# Substitutions in a minibinder against the DENND5A PLAT domain

The target is the PLAT domain of rat DENN domain-containing protein 5A.

Target sequence: IPYHILIVPSKKLGGSMFTANPWICISGELGETQILQIPRNVLEMTFECQNLGKLTTVQIGHDNSGLYAKWLVEYVMVRNEITGHTYKFPCGRWLGKGMDDGSLERVLV

Starting minibinder: MELELINKTRYPFPREILRWARETIRQLEREAGRPLRATLVIEEVILGGRPKHAFTLRIFDRGEVIFEITLYLPIN

The predicted pose of the binder on its target:
């Protein structure tokens, strides 16, 4: 099943100098992906995996590397390209030390 | 690490894709405790009726493929 992923970052001032290495994990009723390293600053990608069924959560994070390891994600969209089912996973929180709750990762529902 | 790049297109490898490939390899090398060999292939494919760049990363441990993923990105 090809799953299309769209990561929508915030347009906060200070630019988008994100230096860390992000990752994602997509879960559904039938299974979940492994933790997938994803390219930074690439907001749209498709990958194939087993049928996950109805999607339940997305976990998104980064490894805190580099000088600007702070990432504000508004939401993540995932589309099953076979069925056309589209899921929106809101975030709206910073991922970074010293930001919000200090977490580098977050489970989105 | 030993990374072989195989470019089947007229486009260069994007910098962030190369960074992604190297970081993915490094993580598996940390788990294995030894250097690993990998290949990264870029090719143009049609997915959903649209042209995409397909980036296939394969990582080998002692001749066995231990990790493989393809990412499809829009062209431009």
């Amino acid at each position: 099943i090809p799953y299309h992923i769209l990561i929508v970052p915030s347009k906060k001032l200070g630019g988008s100098m994100f230096t860390a290495n992000p990752w994602i994990c997509i879960s559904g009723e039938l299974g979940e992906t492994q933790i997938l390293q994803i390219p930074r600053n690439v907001l749209e990608m498709t990958f194939e995996c087993q049928n996950l069924g109805k999607l339940t959560t997305v976990q998104i994070g980064h490894d805190n590397s580099g000088l600007y390891a702070k990432w504000l994600v508004e939401y993540v969209m995932v589309r099953n390209e076979i069925t056309g089912h589209t899921y929106k996973f809101p975030c709206g929180r910073w991922l970074g030390k010293g930001m919000d709750d200090g977490s580098l990762e977050r489970v989105l529902v | 690490m030993e990374l072989e790049l195989i470019n089947k297109t007229r486009y260069p490898f994007p910098r962030e894709i190369l960074r992604w490939a190297r970081e993915t390899i490094r993580q598996l090398e940390r788990e294995a405790g030894r250097p690993l060999r990998a290949t990264l292939v870029i090719e143009e494919v049609i997915l959903g009726g649209r042209p995409k760049h397909a980036f296939t990363l394969r990582i080998f441990d002692r001749g066995e493929v231990i990790f493989e993923i393809t990412l499809y990105l829009p062209i431009n």

Every structure and every change in binding here is computed, not measured.

1. In silico, changing tryptophan 20 to phenylalanine and isoleucine 42 to leucine should lower affinity for the target. On the binder's helix, Trp20 lies against target Gln37, Ile38 and Pro39 and hydrogen bonds to the Gln37 backbone. Phenylalanine covers the same residues but has no ring NH to donate that bond. Binder position 42 makes no lasting target contact, while binder Glu16 loses its salt bridge to target Arg40. Either lost bond could contribute. The starting sequence remains the working design.

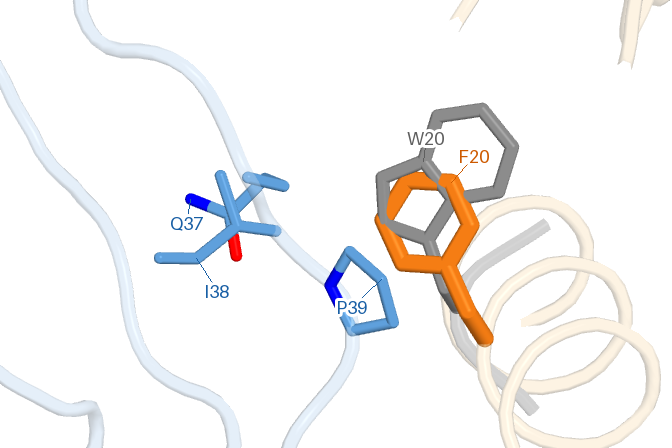
Tryptophan 20 to phenylalanine, with the old side chain gray, the new one orange, and target Gln37, Ile38 and Pro39 blue. Each close-up shows one of several predicted models, with close polar atoms joined by dashes; only those that persist from model to model count as bonds in the text.

2. With proline 12 to serine and leucine 28 to aspartate, predicted binding deteriorates relative to the working design. Neither original residue holds a steady contact with the target, and Asp28 only grazes target Gln34. Elsewhere, binder Leu47 and Pro74 lose touch with target Thr46 and Glu44, respectively. Aspartate is a poor helix former and serine can loosen a loop, so the cost may lie in the binder's own fold. Neither substitution is kept.

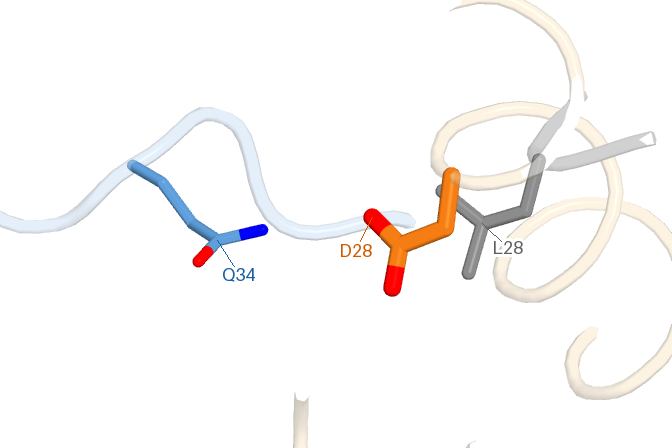
Leucine 28 to aspartate, beside target Gln34.

3. In this model, changing isoleucine 17 to phenylalanine, tryptophan 20 to phenylalanine and glutamate 23 to histidine appears to leave the binder better at binding. Phe17 reaches target Val42 as well as Pro39, while Phe20 gives up the backbone hydrogen bond. His23 removes a negative charge near target Asp63, plausibly easing repulsion. The binder also shifts, bringing its Lys52 into a salt bridge with target Glu44 and its Phe67 against target Leu36. No substitution can take sole credit, and all three enter the working design.

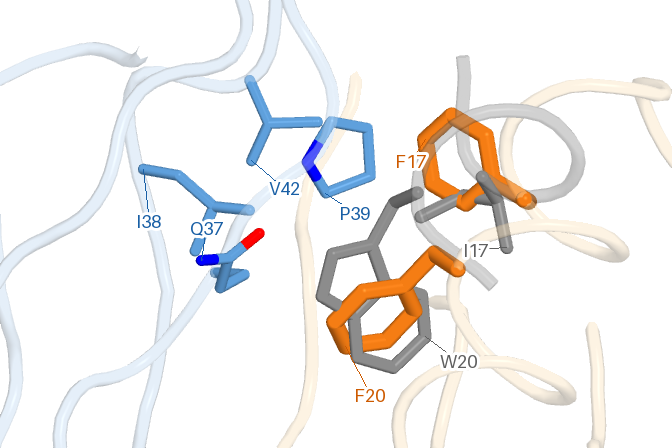
Tryptophan 20 to phenylalanine and isoleucine 17 to phenylalanine, with target Gln37, Ile38, Pro39 and Val42.

4. The design carrying phenylalanine 20 to tryptophan and glutamate 68 to lysine may well bind slightly more tightly, by prediction, than the working design. Trp20 recovers the hydrogen bond to the target's Gln37 backbone. Position 68, on the binder's fourth strand, already pairs its backbone with target Glu48, and lysine turns those neighboring acids into a salt-bridged pair. Both changes make chemical sense, though their shares cannot be separated. Both carry forward.

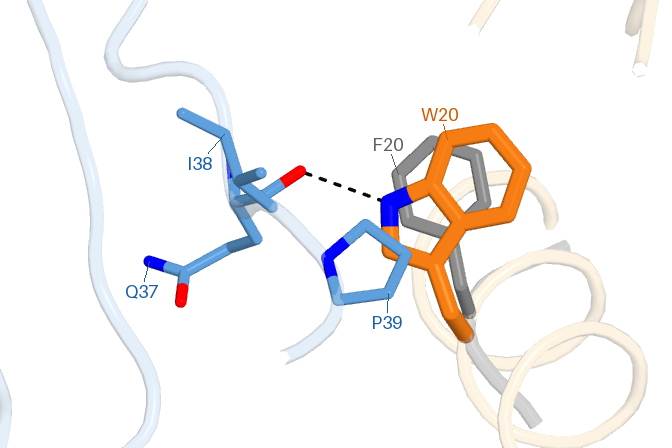
Phenylalanine 20 to tryptophan, against target Gln37, Ile38 and Pro39.

5. In silico, alanine 38 to glycine, lysine 68 to arginine and tyrosine 72 to phenylalanine should leave affinity about the same. Binder position 38 has no stable target contact. Arg68 preserves the salt bridge to target Glu48. Phe72 keeps the backbone bond to target Glu44, stays against Glu44 and Met45, and adds target His4. These conservative swaps seem to do much the same jobs, and the working design stands.

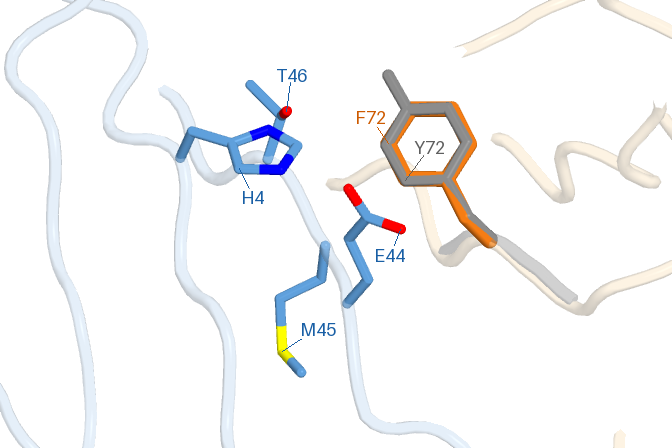
Tyrosine 72 to phenylalanine, among target His4, Glu44, Met45 and Thr46.

6. After phenylalanine 17 to isoleucine and threonine 24 to glutamine, predicted binding is essentially unchanged. The smaller Ile17 still meets target Pro39 but no longer reaches Val42, and Gln24 only brushes target Gln34. Binder Trp20 and Phe67 also shed some contacts at little apparent cost, suggesting tolerance in the packing here. Neither substitution is adopted.

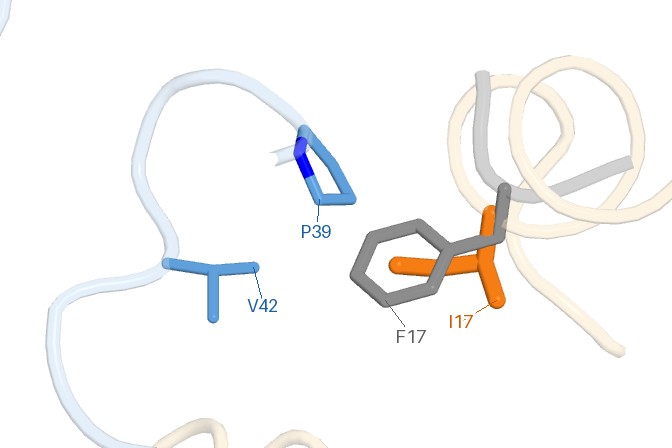
Phenylalanine 17 to isoleucine, near target Pro39 and Val42.

7. In this model, tryptophan 20 to phenylalanine with leucine 28 to aspartate appears to make the binder worse at binding. Phe20 again covers target Gln37 through Pro39 without the hydrogen bond. Binder position 28 skims target Gln34 before and after, so its contacts explain little. The missing bond, a less stable helix or both could be responsible. The working design stays.

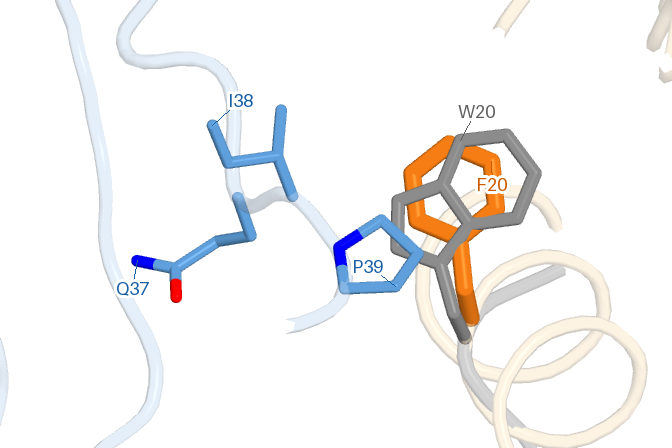
Tryptophan 20 to phenylalanine, beside target Gln37, Ile38 and Pro39.

8. The design with threonine 70 to leucine and tyrosine 72 to serine is expected to bind less tightly than the working design. Both strand positions retain their backbone bonds, to target Thr46 and Glu44 respectively. Ser72 adds hydrogen bonds to Glu44 but lacks the ring that lay across target Glu44 and Met45. The salt bridge from binder Lys68 to target Glu48 also disappears. The new bonds may be poor compensation for lost aromatic surface, although Leu70 could share the blame. Both substitutions are dropped.

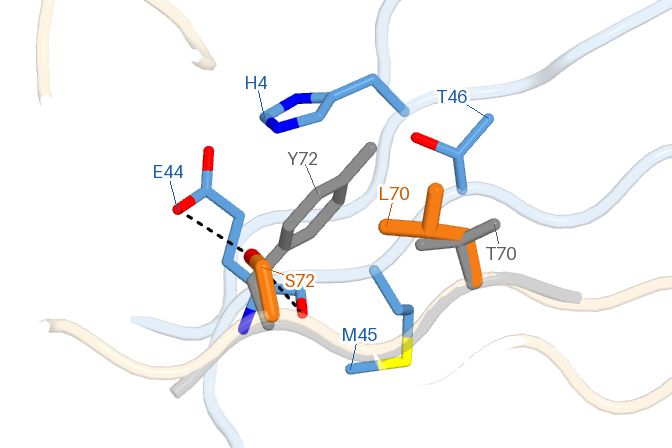
Tyrosine 72 to serine and threonine 70 to leucine, with target His4, Glu44, Met45 and Thr46.

9. In silico, tryptophan 20 to phenylalanine, leucine 47 to methionine and tyrosine 72 to phenylalanine should reduce affinity. Phe20 loses both the bond to target Gln37 and contact with target Ile38. On the binder's second strand, Leu47 rests against target Glu44, whereas the more flexible methionine makes only glancing contact with it and target His4. Phe72 behaves as in design 5, where it is tolerated, so suspicion falls on the other two substitutions. None is kept.

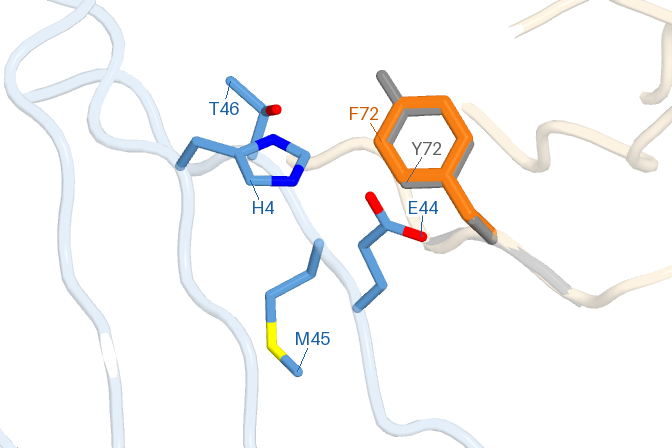
Tyrosine 72 to phenylalanine, beside target His4, Glu44, Met45 and Thr46.

10. With tryptophan 20 to phenylalanine, isoleucine 42 to histidine and lysine 68 to arginine, predicted binding holds about level. Binder His42 makes no persistent target contact, and Arg68 maintains the pairing with target Glu48. Phe20 loses its hydrogen bond as usual, and the contacts do not explain why this combination escapes a penalty. Tryptophan evidently is not indispensable in every setting. The working design is unchanged.

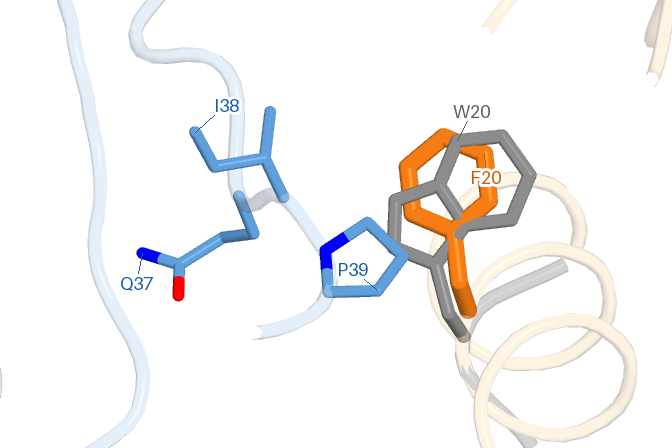
Tryptophan 20 to phenylalanine, facing target Gln37, Ile38 and Pro39.

11. In this model, tryptophan 20 to methionine and phenylalanine 67 to methionine appear to weaken binding. Met20 touches target Gln37 and Pro39 but loses Ile38 and the backbone bond. Met67 keeps target Gln34 and Phe47 but lets go of Leu36. The salt bridge to target Glu48 goes too. Flexible chains probably cover these patches less effectively than broad, rigid rings. Both aromatics stay in the working design.

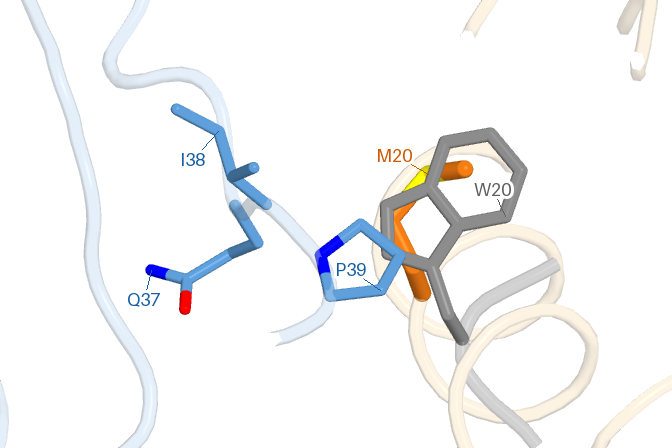
Tryptophan 20 to methionine, with target Gln37, Ile38 and Pro39.

12. The design combining phenylalanine 17 to isoleucine and glutamate 31 to arginine may well bind slightly more tightly, according to the prediction. Ile17 keeps target Pro39 and gives up Val42, while Arg31, farther along the helix, makes faint contact with target Gln34. Ile17 brings no evident gain in design 6, which hints at a role for Arg31, but so light a touch hardly explains the result. Both substitutions join the working design.

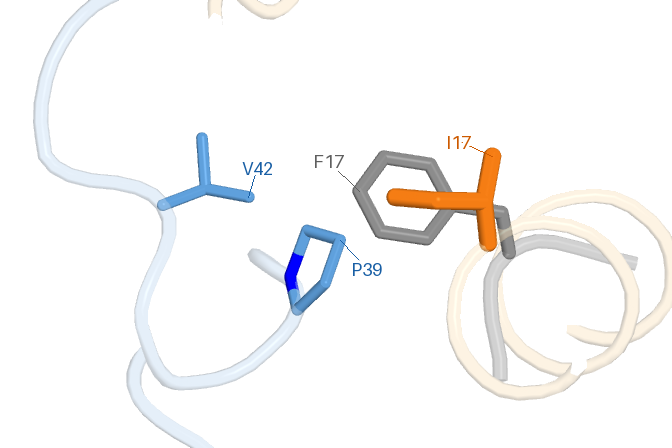
Phenylalanine 17 to isoleucine, beside target Pro39 and Val42.

13. In silico, arginine 31 to lysine and leucine 47 to histidine should not appreciably alter affinity. Lys31 retains the positive charge and the marginal contact with target Gln34. His47 exchanges leucine's packing against target His4 and Glu44 for a hydrogen bond to Glu44, perhaps a roughly even trade. Neither substitution carries forward.

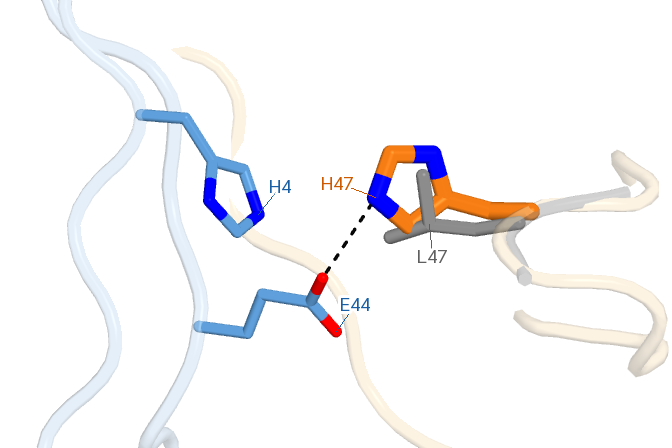
Leucine 47 to histidine, near target His4 and Glu44.

14. With tryptophan 20 to phenylalanine, glutamine 27 to arginine and leucine 28 to glutamate, predicted binding deteriorates slightly. Phe20 loses the bond to target Gln37 and contact with Ile38, while binder Ile17 and Phe67 come away from target Pro39 and Leu36, respectively. Arg27 gains a hydrogen bond to target Gln34, which may soften those losses, and Glu28 stays at the fringe of the interface. The working design is retained.

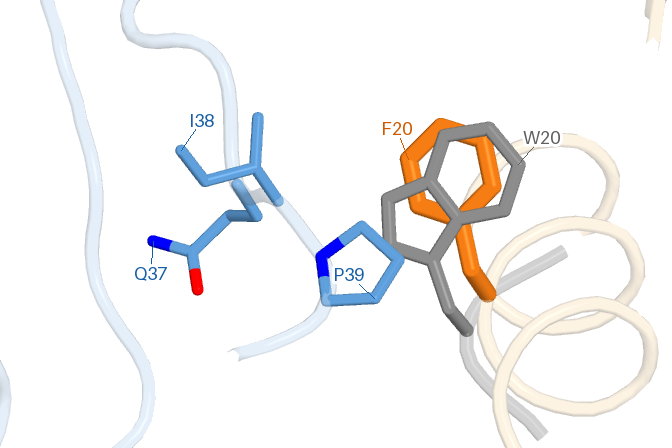
Tryptophan 20 to phenylalanine, alongside target Gln37, Ile38 and Pro39.

The best overall is design 12, which has a confidently modelled interface and is predicted to bind far better than the start. Its net substitutions are glutamate 23 to histidine, glutamate 31 to arginine and glutamate 68 to lysine.

Final sequence: MELELINKTRYPFPREILRWARHTIRQLERRAGRPLRATLVIEEVILGGRPKHAFTLRIFDRGEVIFKITLYLPIN

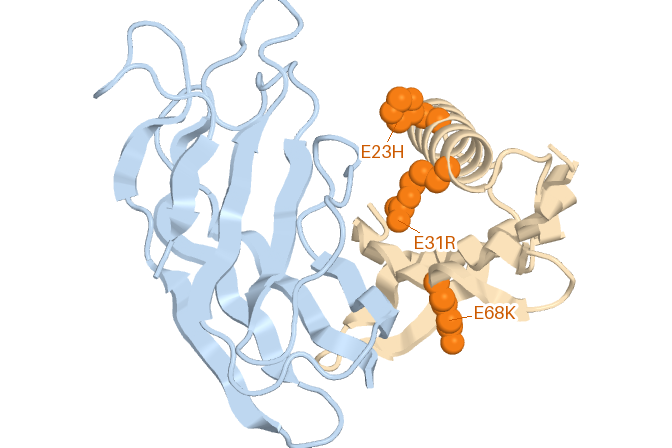
The whole final complex, with the target pale blue, the binder pale orange and side chains that differ from the start as orange spheres.

Against this target, the predictions favor a binder that pairs a strand with the target's strand and lays a helix over the adjoining loop. Binder positions 68, 70 and 72 make backbone bonds to target Glu48, Thr46 and Glu44. The two acids are met by positive side chains, lysine or arginine at binder position 68 and lysine at 52. Aromatics appear to suit the strand, with phenylalanine at 67 and tyrosine or phenylalanine at 72. Binder Ile69, Leu71 and Leu73 add nonpolar cover for target Phe47, Pro39 and Val42.

On the helix, the predictions favor tryptophan at 20, which both covers the target loop and bonds to its Gln37 backbone. Isoleucine or phenylalanine serves at 17, and binder Glu16 pairs with target Arg40. The favored designs also shed the binder glutamates near target Asp63 and Glu48. Since every design changes several residues at once, the cautions are inferences: avoid acids at binder positions 23, 28 and 68, a small polar residue at 72, and methionine in place of the rings at 20 and 67.